A tyrosine on a strand of ParE, a plasmid stabilization system protein from Pseudomonadota, meets all three CDR loops of this nanobody. Around it the target presents a patch of leucines, bordered by arginines and by glutamates on a helix.

The target sequence is: MSAASYRVVFAPEARDQLAELEATIAAAGARQTAVKYVDAIVTFCEQLESFPFRGVPRDDLLPGLRVTHYRGRTVIAYRVTGETVAVLGIYYGGQDYPASFQPDPDD

The starting nanobody is: EVQLVESGGGLVQPGRSLTLSCAASGFTISNSVLGWYRQAPGKQRELVAAILNSFPIYADSVKGRFTISRDNAKNSIYLQMNSLRPEDTALYYCAAYDLASRRKYWGQGTQVTVSS

Folding the sequences together gives this model.
């Protein structure tokens, strides 16, 4: 039996980054989509409580760092320490966010 | 053009302190995993300290003596080195990995020599 109980927590910077992303999408005129998109990212991060090691290890950057992606454009940086998954940062990789933001249509 | 420029190295006596600085240009450090590395002659380059946002990690050999920090307004990274020892003698490099662009950048290094 190897199931472990993990708790996902969001660092203050990650919370700020989610709020900033929501504001950016809303300012581009997609306010209803902004809330849905950020909620989807949060839900995706919360799945780490069941799959804490799904991200790619990046110990070369910061010991214990793992990186995963939501829909290819959103980078999620996190660490697993004991039974805690700490989401350290959320980084959106779009080039011209307000003008070119396109939520994933399959969601 | 992206550049990282280290400064603040020098010759110091054991037990003294030194602050290294690294000025970044051409990108914003707020989206980066930032690190200090060192390489002594004949040895492999090793991580000294790294930081992502407010989350620092240190090599065991420097814990409690060294502090990594950053100033986003000055686009700069720092390493405060206290209680220096001769084994801290090395060429110190700063590095940044920009998570958004997925590019890694290195400085050219600054020499730290700890000797009587």
């Amino acid at each position: 039996m190897s199931a472990a109980s993990y708790r996902v927590v969001f660092a203050p910077e990650a919370r700020d980054q989610l709020a900033e992303l929501e504001a950016t999408i809303a300012a581009a005129g997609a306010r209803q989509t902004a809330v849905k998109y950020v909620d989807a990212i949060v839900t995706f991060c919360e799945q780490l409580e069941s799959f804490p090691f799904r991200g790619v290890p990046r110990d070369d950057l910061l010991p214990g760092l793992r990186v995963t992606h939501y829909r290819g454009r959103t980078v999620i940086a996190y660490r697993v320490t004991g039974e805690t998954v700490a989401v350290l940062g959320i980084y959106y990789g779009g080039q011209d966010y307000p003008a070119s933001f396109q939520p994933d249509p399959d969601d | 053009e992206v550049q990282l420029v280290e400064s603040g190295g020098g010759l110091v006596q054991p037990g003294r302190s030194l602050t290294l600085s690294c000025a970044a240009s051409g990108f914003t450090i707020s989206n980066s995993v930032l690190g200090w590395y060192r390489q002594a002659p004949g040895k492999q380059r090793e991580l000294v300290a790294a930081i992502l946002n407010s989350f620092p990690i240190y090599a065991d050999s420097v814990k409690g003596r060294f502090t990594i920090s950053r100033d986003n307004a000055k686009n700069s990274i720092y390493l405060q080195m206290n209680s220096l020892r001769p084994e801290d003698t090395a060429l110190y490099y700063c590095a940044a990995y920009d998570l958004a662009s997925r590019r890694k950048y290195w400085g050219q290094g600054t020499q730290v020599t700890v000797s009587s």

Every structure and outcome here reflects how a prediction model sees the interface, and none comes from an experiment. Numbering runs sequentially along each chain and follows no antibody scheme.

That tyrosine is target Y91. At the start, binder N31 and L99 rest against it, while binder N53 hydrogen-bonds to it and to the backbone of target L88. Binder V33, L47, A50, L52, F55 and I57 cover the nonpolar surface of target L61, L62, P63 and L88. Binder S54, Y97 and R102 hydrogen-bond to target E13, R58 and H69, respectively. Each trial is compared with the reference, the best design up to that point.

Trial 1 makes the swap S30R in CDR1, and predicted binding is stronger. The serine only grazes target Y91, whereas the arginine forms a salt bridge with target E20. A long, positive side chain appears to bring this acidic helix residue within reach. The variant becomes the reference.

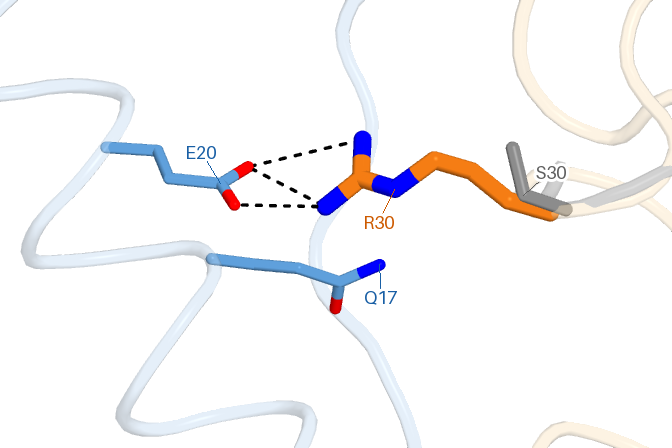
S30R is shown beside target Q17 and E20, with the old side chain gray, the new one orange and target residues blue. These views use one predicted model apiece and draw its polar contacts as dashes; some don't hold up in repeat predictions, and the text doesn't count them.

Trial 2 combines I29V in CDR1, F55Y in CDR2, and A100L and K104A in CDR3, giving a better predicted binder. The ring at binder 55 moves from target L62 and R79 to A11 and L88. Binder L100 lies against target Y91 and Y92, which alanine hardly reaches. Binder 29 has no lasting contact either way, A104 gives up a faint touch on target L61, and framework Y37 loses its hydrogen bond to the target D60 backbone. Covering two tyrosines with leucine is a plausible gain, but the swaps cannot be credited separately. All four carry forward.

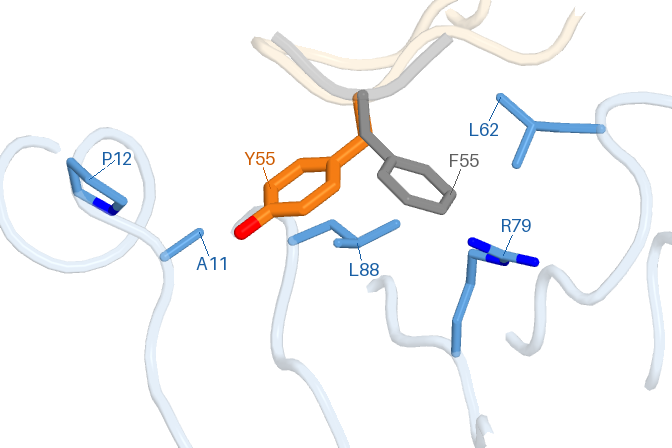
F55Y is shown among target A11, P12, L62, R79 and L88.

Trial 3 introduces Y55R, I57E, L100N and R102K, which together are predicted to impair binding severely. The variant has no reliable pose, so its contacts are unknown. In the reference, binder Y55, I57 and L100 cover largely nonpolar surface, including target L88, P63 and Y91, and binder R102 bonds to target H69. Making three packing residues charged or polar at once may be the cost. The reference stays.

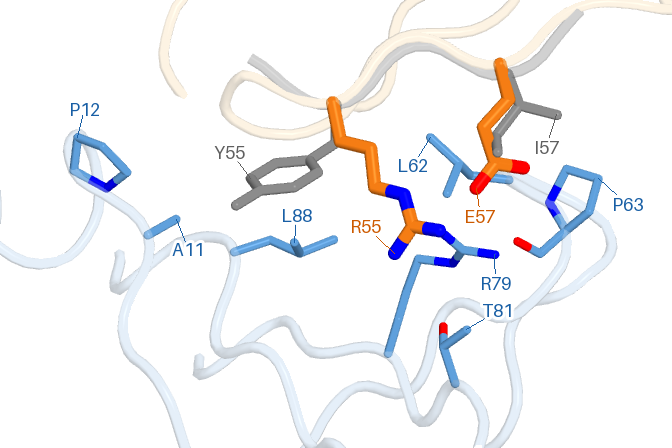
I57E and Y55R are overlaid on the reference pose near target A11, L62, P63, R79 and L88.

Trial 4 tests I51F in CDR2, and predicted binding is much weaker. Both side chains merely brush target L62, while elsewhere binder R102 loses its hydrogen bond to target H69. The local contacts do not explain so large a drop. This position usually faces into the nanobody fold, so a ring may disturb the support beneath CDR2. Isoleucine is retained.

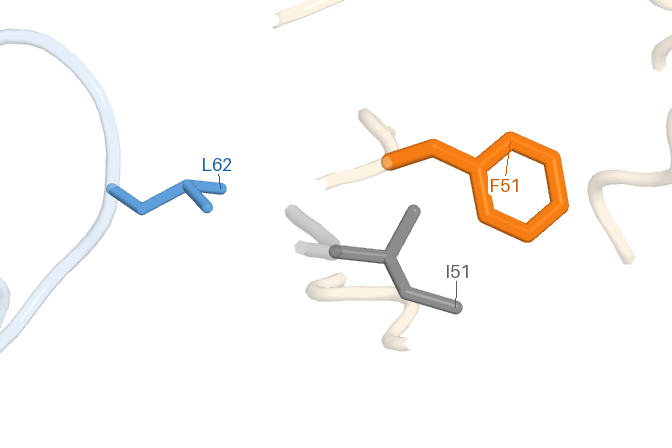
I51F is shown next to target L62.

Trial 5 brings R30H, S54E, Y55L and L100W, and the result is a far poorer predicted binder. No pose can be trusted, leaving only the old contacts to reason from. Histidine is shorter than arginine and mostly neutral, so it is unlikely to keep the salt bridge to target E20. Glutamate at binder 54 would put negative charge beside target E13, where serine makes a hydrogen bond. The other two swaps reshape the packing against target L88 and Y91. Any of these could contribute, and none is kept.

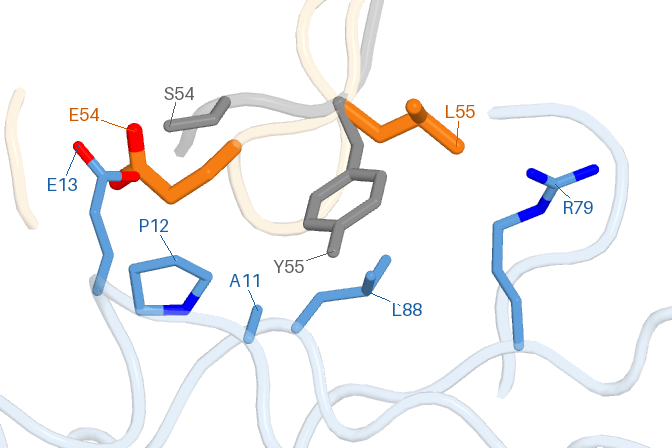
Y55L and S54E are overlaid on the reference pose with target A11, P12, E13, R79 and L88.

Trial 6 pairs P56A in CDR2 with A104W in CDR3, and the pair is expected to help binding. Tryptophan reaches target L61 from a position where alanine makes no stable contact. Binder 56 has no steady partner before or after, but its neighbor Y55 leaves target A11, settles against L62 and R79, and hydrogen-bonds to the P63 backbone. The indole may bury more nonpolar surface, and removing proline may let CDR2 adjust, though their shares are unknown. This variant is the new reference.

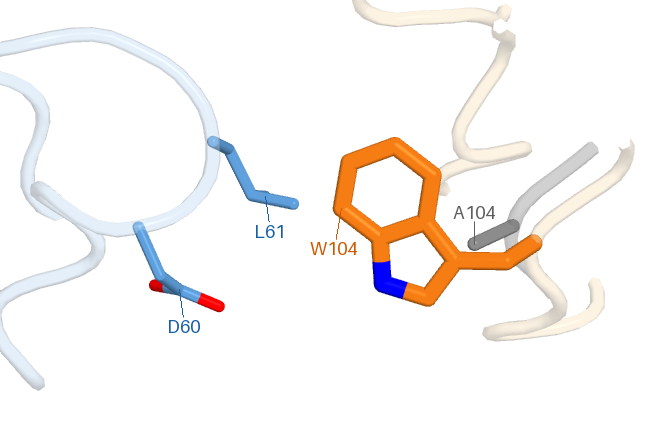
A104W is shown with target D60 and L61.

Trial 7 makes two leucine swaps, L52Y and L99Y, and predicted binding is far weaker. In the reference, binder L52 sits against target L88 and binder L99 against target Y91. The variant yields no dependable pose. Larger, rigid rings with polar tips may not fit these spaces, but this trial cannot divide the blame. Both leucines stay.

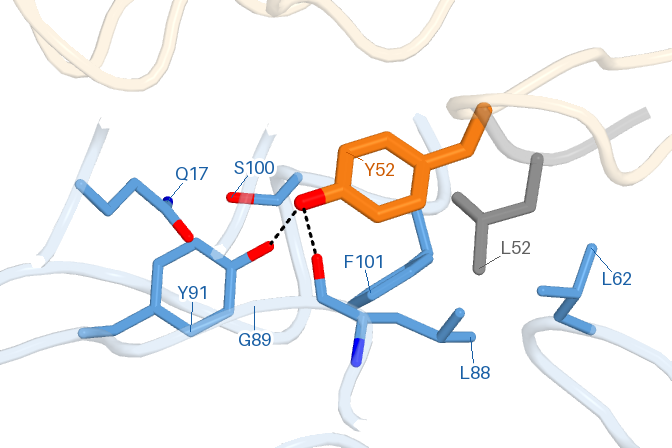
L52Y is shown with target Q17, L62, L88, G89 and Y91.

Trial 8 applies V33I, I51L, Y55R and R102F, a set expected to hurt binding greatly. The pose shifts, and binder R55 lies close to the like charge of target R79, without the tyrosine's packing or backbone hydrogen bond. Binder I33 keeps target L61 but loses L62, binder L51 has no consistent contact, and binder F102 leans on target H69 in place of bonding to it. Repulsion is a likely contributor, although it is not tested alone. The reference is unchanged.

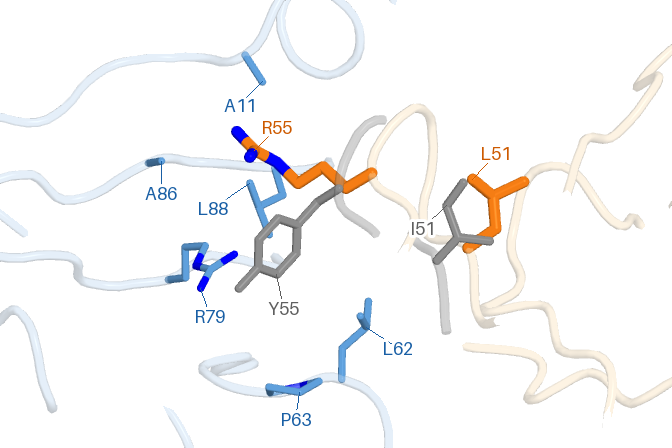
Y55R and I51L are shown near target L62, P63, R79 and L88.

Trial 9 tries R102T in CDR3, and predicted binding is about the same. The arginine's hydrogen bond to target H69 disappears, and the shorter threonine finds no regular partner. That bond therefore seems to add little, perhaps because water can replace it. The reference keeps R102.

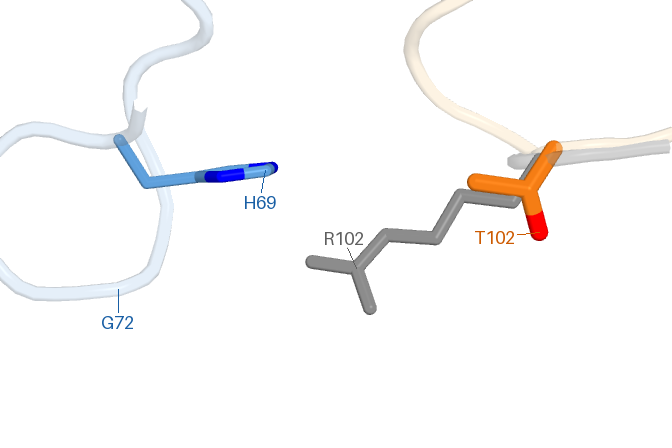
R102T is shown beside target H69 and G72.

Trial 10 takes L99Y alone, and it is predicted to impair binding sharply. The tyrosine keeps the leucine's contact with target Y91 and adds V75. Elsewhere, however, binder L100 comes off target Y91, and binder Y97 and Y55 lose their hydrogen bonds to target R58 and P63. The larger ring probably makes room for itself at the expense of the wider interface. This swap could be enough to account for trial 7, leaving L52Y unresolved. L99 remains.

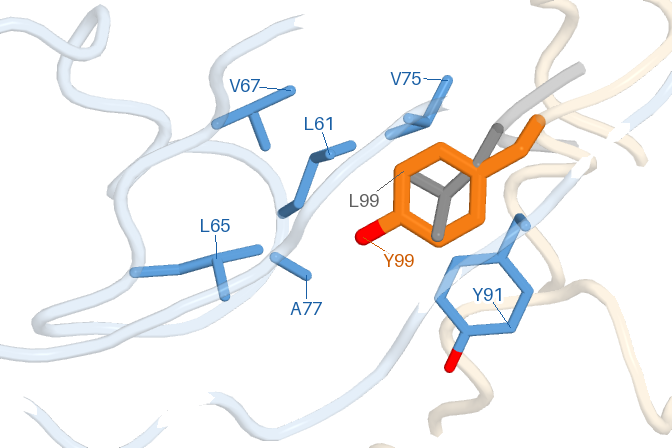
L99Y is shown among target L61, L65, V67, V75, A77 and Y91.

Trial 11 joins S54E with Y97W and gives a much poorer predicted binder. Its contacts cannot be read because the pose is uncertain. Glutamate again risks repelling target E13, while tryptophan removes the hydroxyl available to target R58 and needs more room beside target L61. Either or both may be responsible, and neither is adopted.

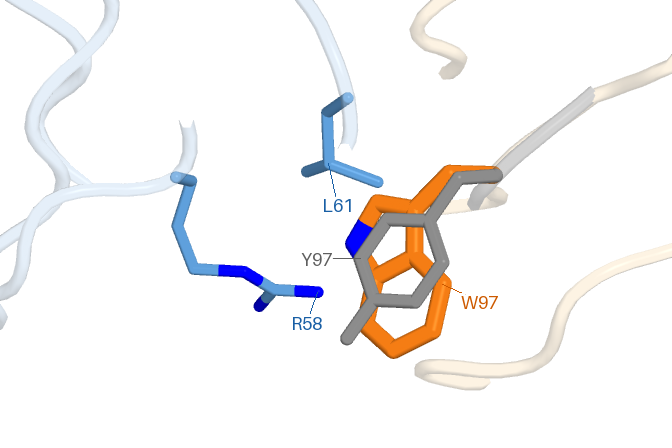
Y97W is overlaid on the reference pose beside target R58 and L61.

Trial 12 makes the CDR2 swap I57T, with little change in predicted binding. Isoleucine contacts target P63, and threonine contacts both L62 and P63, although binder Y55 loses its backbone hydrogen bond. A smaller branched side chain seems adequate here, and that bond does not appear indispensable. The reference retains I57.

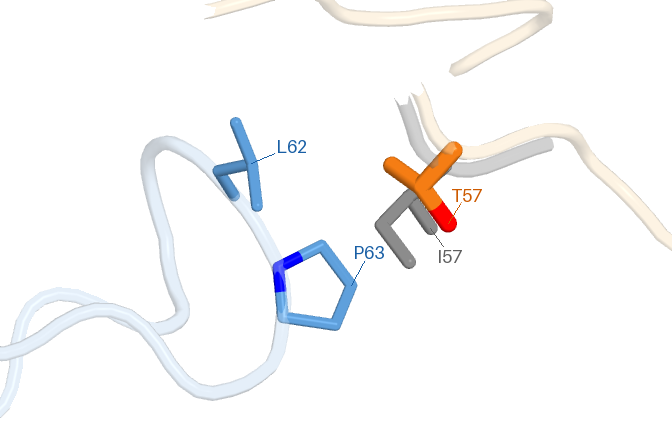
I57T is shown with target L62 and P63.

Trial 13 combines Y55F, I57E, Y97F and R102E, and predicted binding holds roughly level. The phenylalanines keep contact with target L88 and L61, respectively, but cannot make the tyrosines' hydrogen bonds. Binder F55 also trades target L62 and R79 for A11, binder E102 only skims target H69, and binder V33 loses target L62. Meanwhile, binder E57 lies along target L62 and P63 and forms a salt bridge with R79. That bridge may offset the losses, so the individual swaps need not be neutral. The reference stands.

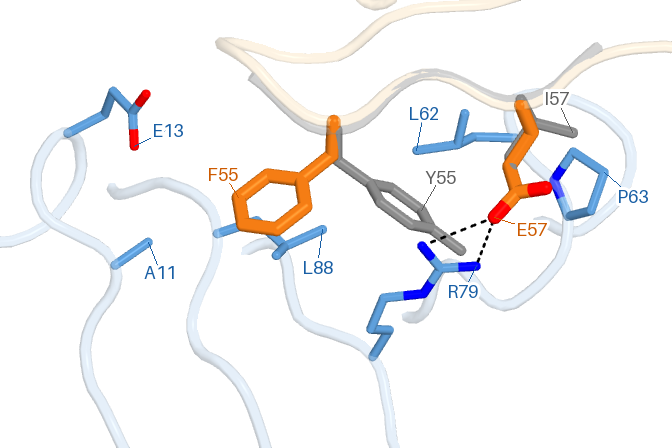
Y55F and I57E are shown near target A11, L62, P63, R79 and L88.

Trial 14 tests Y55H, and predicted binding is weaker. Histidine still meets target L88 but gives up L62, R79 and the hydrogen bond to the P63 backbone. Since trials 12 and 13 tolerate losing that bond, poorer coverage by a smaller, more polar ring is the likelier cause. Tyrosine stays.

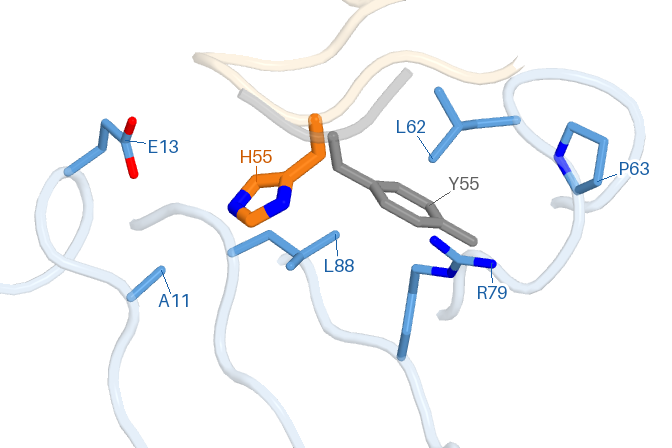
Y55H is shown with target L62, P63, R79 and L88.

Trial 15 puts I51W and S54H into CDR2, and together they are expected to hurt binding badly. No credible pose emerges. Binder I51 scarcely meets target L62 in the reference, and tryptophan may crowd the fold as proposed for phenylalanine. Histidine may also be too bulky to reproduce the serine's bond to target E13. Both swaps are dropped.

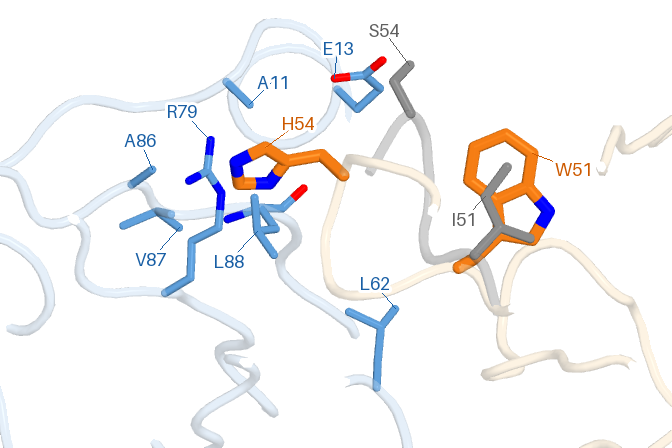
S54H and I51W are overlaid on the reference pose near target E13, L62, R79 and L88.

Trial 16 pairs Y97F with L100A in CDR3, and predicted binding is much weaker. Binder F97 keeps target L61 but loses the hydrogen bond to R58, and binder A100 barely reaches target Y91 and Y92, which leucine covers. Added packing between binder R102 and target H69 does not compensate. Y97F is tolerated in trial 13, which casts suspicion on L100A, but the accompanying swaps there could mask a cost. Neither is carried forward.

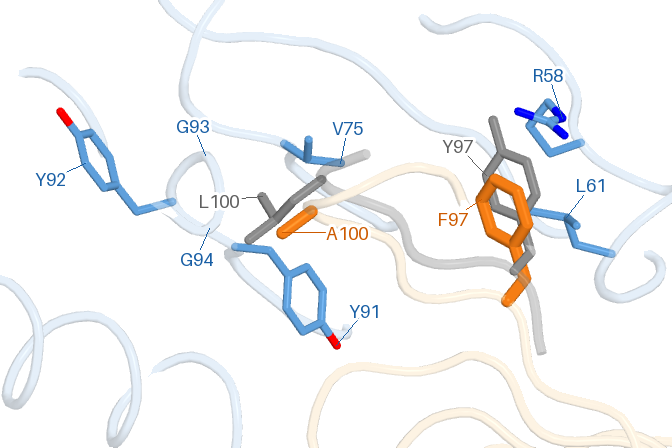
L100A and Y97F are shown with target R58, L61, Y91, Y92 and G93.

The best design overall is the trial 6 variant, a far better predicted binder than the start, with a confidently modelled interface. It differs from the start by I29V, S30R, F55Y, P56A, A100L and K104W.

Its sequence is: EVQLVESGGGLVQPGRSLTLSCAASGFTVRNSVLGWYRQAPGKQRELVAAILNSYAIYADSVKGRFTISRDNAKNSIYLQMNSLRPEDTALYYCAAYDLLSRRWYWGQGTQVTVSS

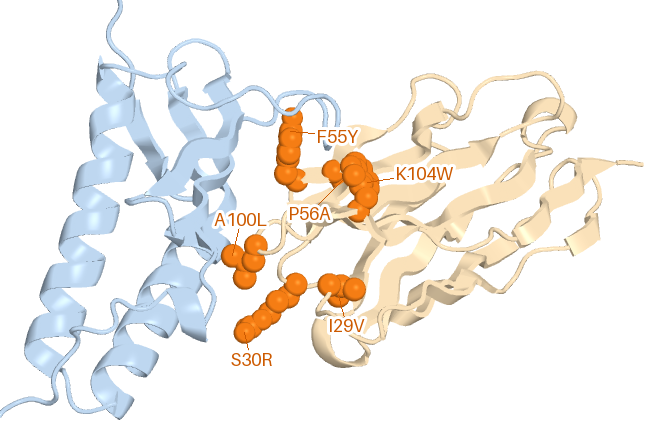
The final complex is shown with the target pale blue, the binder pale orange and the side chains that differ from the start as orange spheres.

Against this target, the predictions favor well-fitted nonpolar packing with complementary charges at its edges. Binder N31, L99 and L100 gather around target Y91, binder V33, Y97 and W104 cover target L61, and binder L52 and Y55 cover target L88. Position 55 does best with a tyrosine or phenylalanine ring. The clearest single gain is arginine at binder 30, facing target E20. The best design also keeps hydrogen bonds from binder N53, S54 and Y97, although their separate worth is untested, as is that of L100 and W104. Binder 57 and 102 allow more freedom, with threonine tolerated at either.

The predictions argue most directly against phenylalanine at binder 51, tyrosine at 99 and histidine at 55. Combined swaps also suggest avoiding a small or polar residue at binder 100, negative charge at binder 54 beside target E13, and positive charge at binder 55 beside target R79.